A binder for this site on a transcriptional repressor from Alcaligenaceae faces a mixed surface. Tyrosine rings, leucines and a proline lie among hydrogen-bonding groups and charges of both signs, so covering the nonpolar parts also means accommodating polar groups that would otherwise be in water. All structures and binding effects described here are computed, and none is measured.

Target sequence: MSAHRKLTANQQRVLEALRQGPGALSAYALLERAGFSGPSQVYRALDKLMGLGLVRRLESLNAYICCSGSGACRPTAFAICDCCGHIDEMVDGPLAQCLQCMANHLDFKLDRAVVEVHGRCSACAAPGSPGHD

Starting minibinder, 92 residues: GLSREDAEMLRFMYDFLLRLMRHLPPEEAERIRERLKAARGRNQREVYLEIFREIKENAAGRLLRGEIEDIDMFLKWLEEDFFEGSRRRRNQ

The binder meets the target mainly through helices 1 and 4. Each variant is compared with the parent, meaning the best design up to that point.

Asp70Met, in binder helix 4, is predicted to be very harmful. In the parent, Asp70 hydrogen-bonds to the backbone of target Tyr28 and to target Tyr43 and Asn62. Methionine has no comparable polar group, which probably explains why the variant cannot be placed reliably on the target.

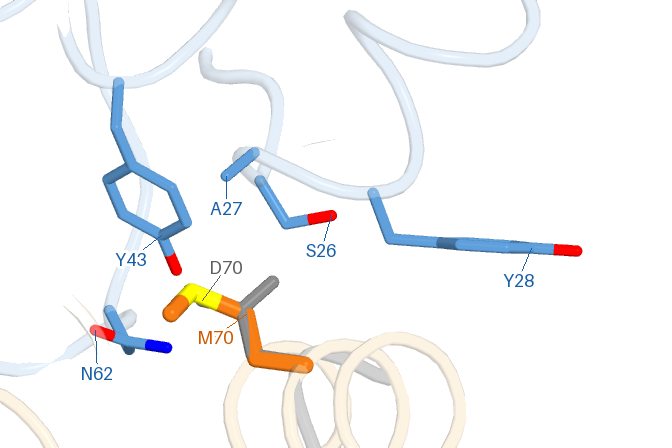
Asp70Met is overlaid on the parent's pose, with the old side chain in gray, the new one in orange, and target Ser26, Ala27, Tyr28, Tyr43 and Asn62 in blue. Only one of the repeated predictions is pictured each time, with dashes for its possible hydrogen bonds; some don't hold up in repeat predictions, and the text doesn't count them.

Asp70Ala is also predicted to be very harmful, and its binding mode is uncertain. Alanine is too small to crowd its neighbours, so the loss of the aspartate's hydrogen bonds is a likelier cause than a clash.

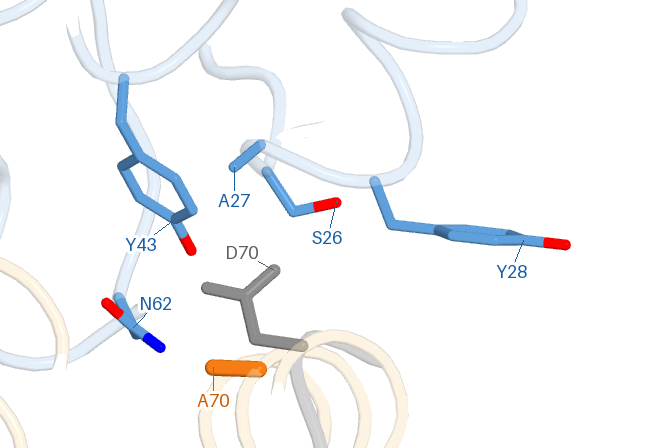
Asp70Ala is shown with target Ser26, Ala27, Tyr28, Tyr43 and Asn62.

In helix 1, Glu8Ala is predicted to be harmful. The parent's glutamate forms a salt bridge with target Arg44, and alanine has neither the charge nor the reach to replace it. That loss is a plausible cause, although the variant yields no dependable structure of the complex.

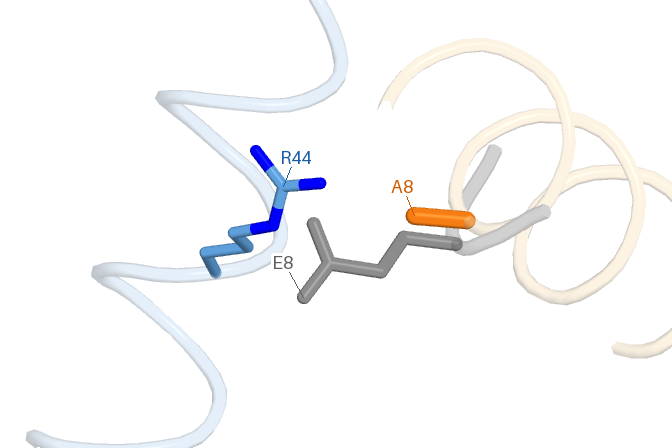
Glu8Ala is shown with target Arg44.

Met73Phe is predicted to be strongly harmful. Met73, on helix 4, nestles among target Tyr28, Leu31, Pro39 and Tyr43, whereas the variant has no well-defined placement. Both side chains are hydrophobic, which suggests a problem of shape: a rigid ring may not follow a hollow that flexible methionine fills.

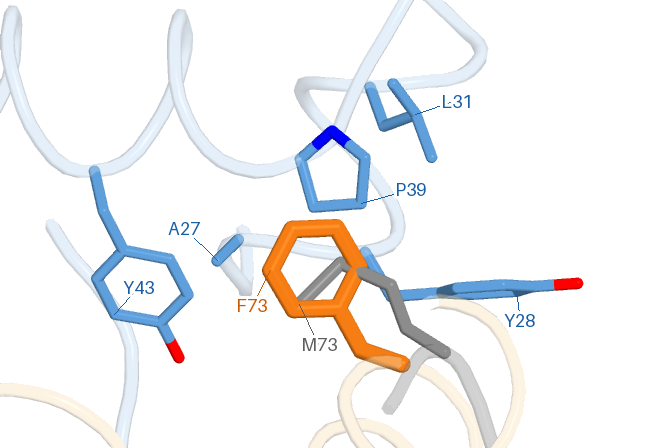
Met73Phe appears among target Ala27, Tyr28, Leu31, Pro39 and Tyr43.

The helix 1 mutation Arg19His is predicted to be very harmful. Binder Arg19 rests against target Arg57, bringing two positive charges together. A mostly neutral histidine might be expected to ease the repulsion, yet the modelled complex becomes unreliable. The arginine's length or charge may contribute more than the repulsion costs.

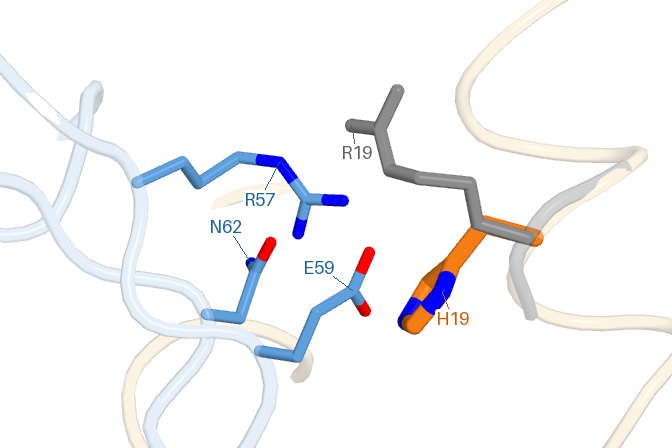
Arg19His is overlaid on the parent's pose beside target Arg57, Glu59 and Asn62.

For Met73Trp, the predicted effect is very harmful. No trustworthy arrangement replaces the methionine's packing against target Tyr28, Leu31, Pro39 and Tyr43. Tryptophan is bulkier still than phenylalanine, and the two results together suggest that this hollow has little room for an aromatic ring.

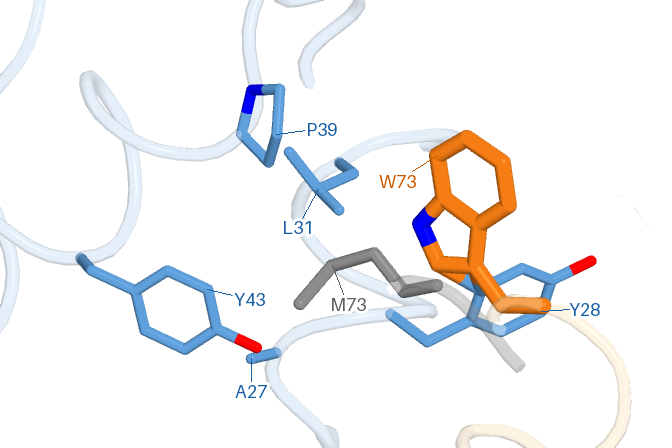
Met73Trp appears among target Ala27, Tyr28, Leu31, Pro39 and Tyr43.

Glu8Gln is predicted to be harmful. Glutamine still reaches target Arg44, but the salt bridge becomes a hydrogen bond from a neutral amide. Because the two side chains are nearly the same size, this comparison points to the negative charge as the useful feature.

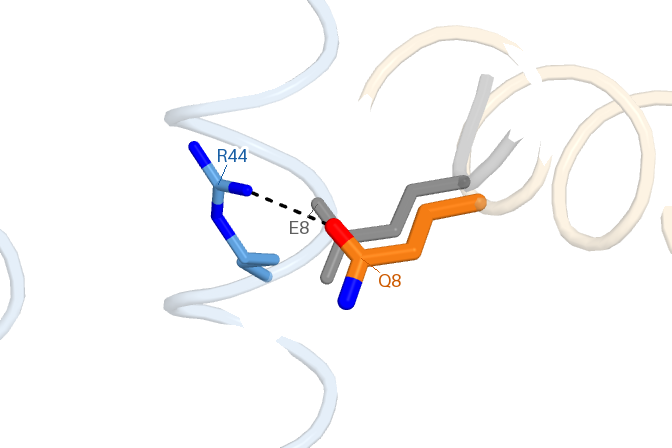
Glu8Gln is drawn beside target Arg44.

Phe74Tyr, in helix 4, is predicted to be highly harmful. The parent's phenylalanine lies against target Tyr43, and adding a hydroxyl leaves the binder's position in doubt. The hydroxyl may be crowded or buried without a partner, though the contacts cannot establish either.

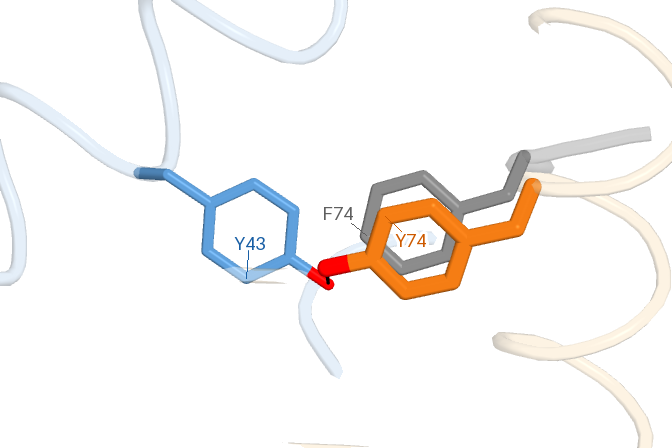
Phe74Tyr is shown with target Tyr43.

Arg19Phe is predicted to be very harmful. An aromatic ring could in principle stack on target Arg57, where the parent's arginine rests, but no convincing complex emerges. Together with the histidine result, this suggests that position 19 favors a long, flexible, charged side chain over a ring.

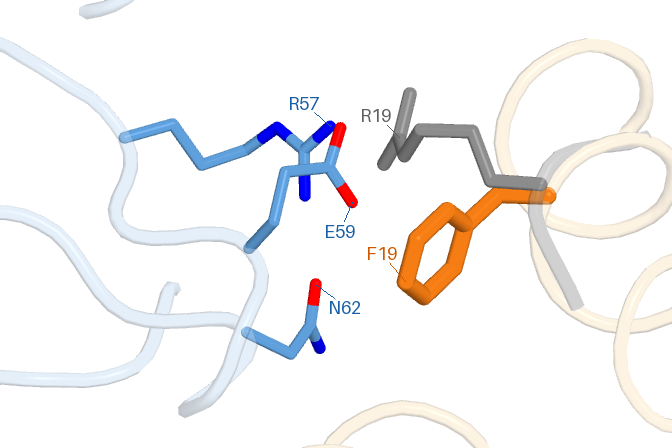
Arg19Phe is overlaid on the parent's pose beside target Arg57, Glu59 and Asn62.

The prediction for Asp70Phe is that it is very harmful. A large nonpolar ring cannot reproduce the aspartate's hydrogen bonds to target Tyr28, Tyr43 and Asn62. The bound geometry is unresolved, and the neighbouring tyrosines apparently offer too little aromatic packing to compensate.

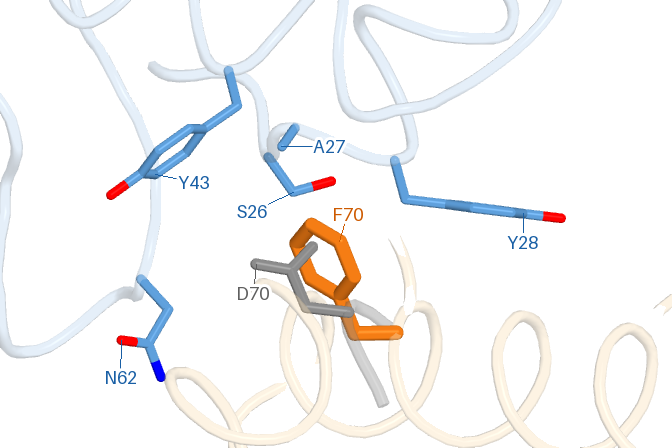
Asp70Phe is shown with target Ser26, Ala27, Tyr28, Tyr43 and Asn62.

Asp70Gln is likewise predicted to be very harmful, with no settled binding mode. Glutamine can form hydrogen bonds, but it is neutral and longer than aspartate. Polarity alone therefore seems insufficient to engage the target's Tyr28 backbone and the polar groups around it.

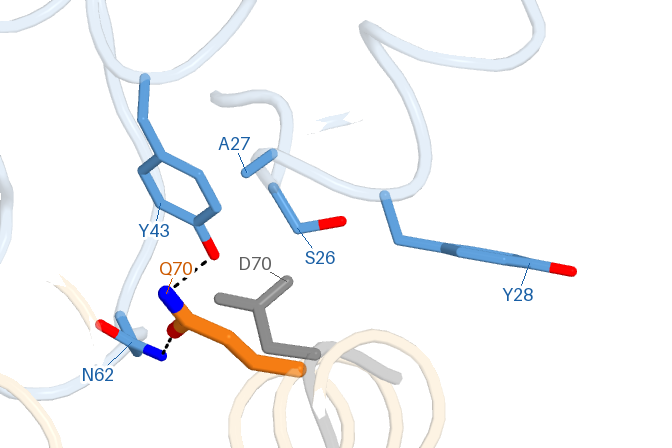
Asp70Gln is drawn with target Ser26, Ala27, Tyr28, Tyr43 and Asn62.

Phe74Ala is predicted to be strongly harmful. It removes the ring that touches target Tyr43, and the variant's fit to the target is uncertain. A methyl group probably leaves a cavity, either at the interface or within the binder itself.

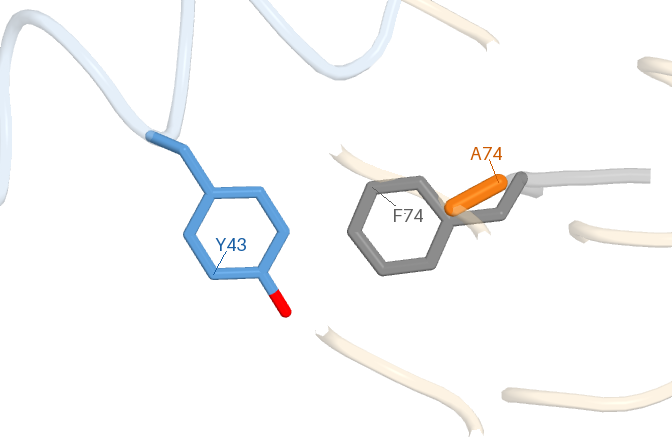
Phe74Ala is drawn beside target Tyr43.

Phe16Ile, in helix 1, is predicted to be harmless, leaving the design about level with the parent. Phe16 only grazes target Asn62, while isoleucine leans on target Arg57. Binder Met9 and Asp70 gain packing against target Tyr43, but binder Glu5 loses its hydrogen bond and packing with target Ser40, and Met9 loses contact with target Pro39. These shifts may cancel out, and the mutation is not carried forward.

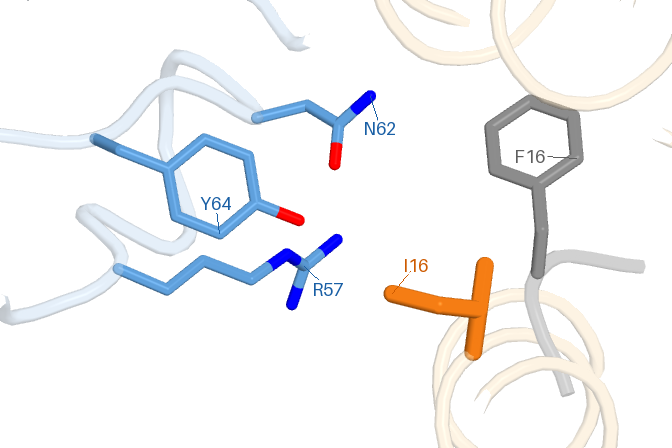
Phe16Ile appears with target Arg57, Asn62 and Tyr64.

Phe12Met is predicted to be harmful. In the parent, this helix 1 ring sits against target Tyr43, whereas the methionine variant cannot be positioned with any certainty. A broad, rigid aromatic surface probably suits this contact better than a flexible chain.

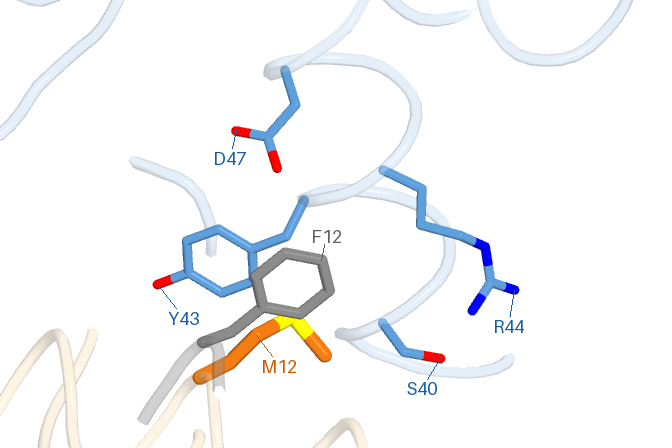
Phe12Met is shown with target Ser40, Tyr43, Arg44 and Asp47.

Arg42Glu, in a binder loop, is predicted to be helpful. Neither residue makes a persistent contact with the target, so the contacts do not explain the gain. Reversing the charge might act on the binder's own fold or on longer-range electrostatics. This variant becomes the parent.

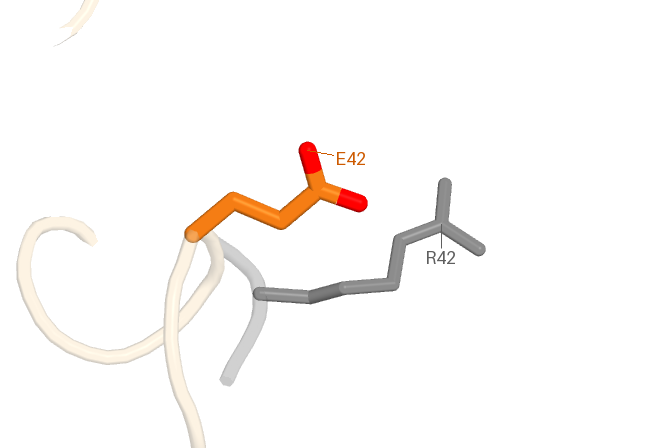
Arg42Glu is shown with no target residue near enough to draw.

On the new parent, Asp70Thr is predicted to be very harmful. Threonine only brushes target Ser26, Ala27, Tyr28 and Tyr43, making none of the aspartate's hydrogen bonds. The backbone hydrogen bond between binder Gly66 and target Asn62 also disappears, and new packing of binder Phe12 against target Asp47 does not make up the difference. Asp70 thus appears to help seat the adjacent part of helix 4.

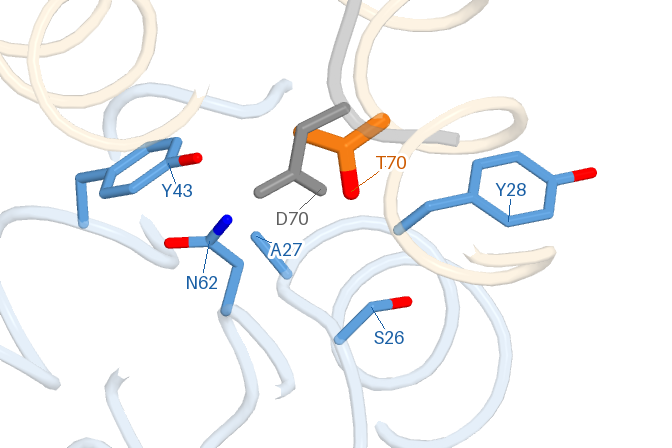
Asp70Thr appears with target Ser26, Ala27, Tyr28, Tyr43 and Asn62.

Glu8Tyr is predicted to be harmful. The tyrosine lies against target Arg44, trading the salt bridge for packing. As with alanine and glutamine, the missing negative charge is the likely cause.

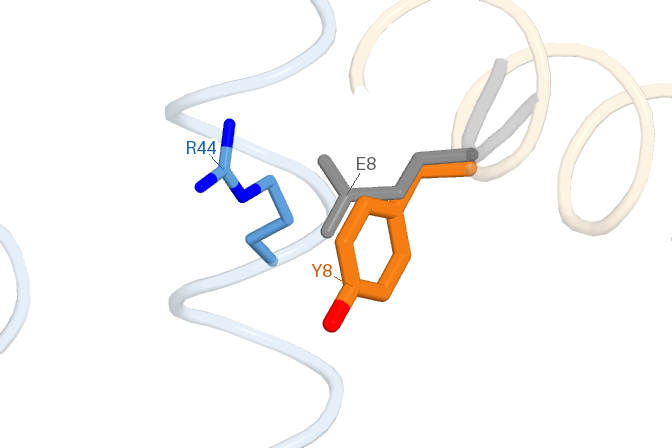
Glu8Tyr is shown with target Arg44.

Phe74Leu is predicted to be helpful. Leucine keeps the contact with target Tyr43, while binder Met9 gains packing against that tyrosine and binder Phe12 against target Asp47. Given the alanine and tyrosine results, this position seems to need moderate, wholly nonpolar bulk, and leucine may let helix 1 settle more closely. The parent is now Arg42Glu + Phe74Leu.

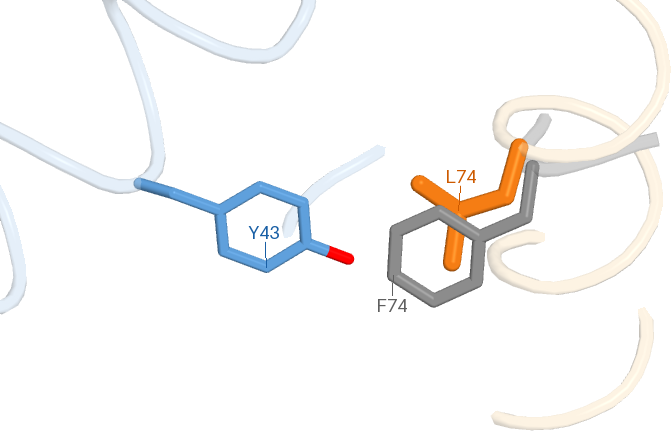
Phe74Leu is drawn beside target Tyr43.

Leu64Val, in the loop before helix 4, is predicted to be helpful. Leucine touches target Ser60 and Leu61, whereas valine touches only Leu61. The reduced contact does not itself explain the gain, although a shorter, branched side chain may suit the loop's conformation. The mutation is kept.

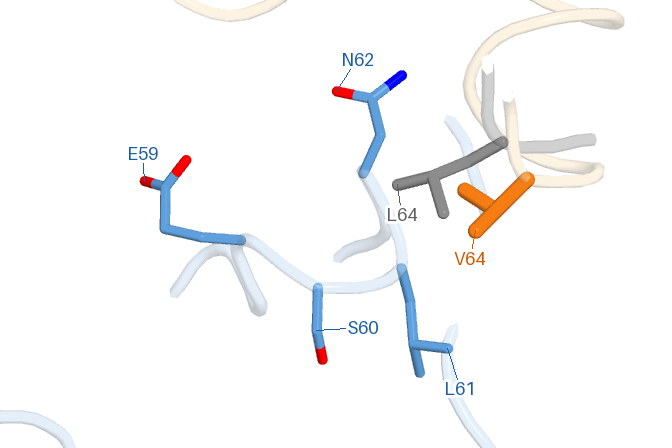
Leu64Val appears with target Glu59, Ser60, Leu61 and Asn62.

The best design overall is Arg42Glu + Leu64Val + Phe74Leu, which is predicted to be far better than the starting binder and has a confidently modelled interface.

Final sequence: GLSREDAEMLRFMYDFLLRLMRHLPPEEAERIRERLKAARGENQREVYLEIFREIKENAAGRLVRGEIEDIDMLLKWLEEDFFEGSRRRRNQ

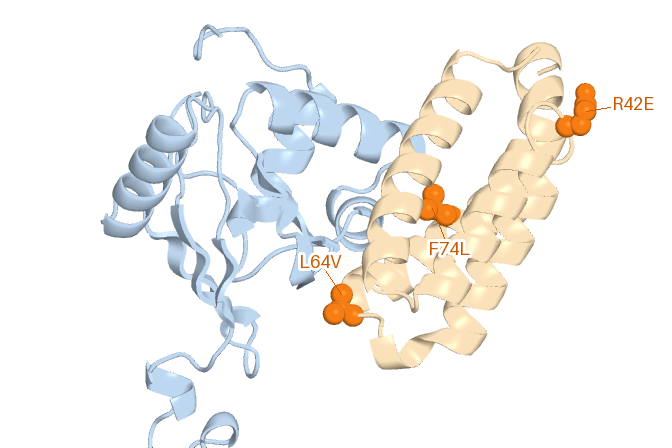
The whole final complex is shown with the target in pale blue, the binder in pale orange, and the side chains of Arg42Glu + Leu64Val + Phe74Leu as orange spheres.

The predictions favor a binder with a precise polar anchor beside closely fitted nonpolar packing. The anchor is binder Asp70, which in the final complex hydrogen-bonds to the backbone of target Ala27 and Tyr28 and to target Asn62. Every replacement tried, polar or nonpolar, is predicted to be very harmful. Binder position 73 favors flexible methionine in the hollow formed by target Ala27, Tyr28, Leu31, Pro39 and Tyr43. Near target Tyr43, the preferred binder residues are aromatic Phe12 and the medium-sized aliphatic Leu74, although the latter is not among the final complex's direct contacts and may act in support.

Along helix 1, the predictions favor a negative charge at position 8, facing target Arg44, and arginine at position 19. In the final complex, binder Arg19 and Arg22 form salt bridges with target Glu59, which may explain why Arg19 is preferred despite nearby target Arg57, and binder Arg11 pairs with target Asp47. Binder Glu5, Met9, Gly66, Glu67, Glu69 and Trp77 also contact the target but, like Arg11 and Arg22, are untested by mutation. In the binder's loops, valine at 64 and glutamate at 42 are favored for reasons that remain unclear.

The binder changes that the predictions disfavor are replacing Asp70, neutralizing Glu8, putting rings at 19 or 73, exchanging Phe12 for methionine, and placing alanine or tyrosine at 74.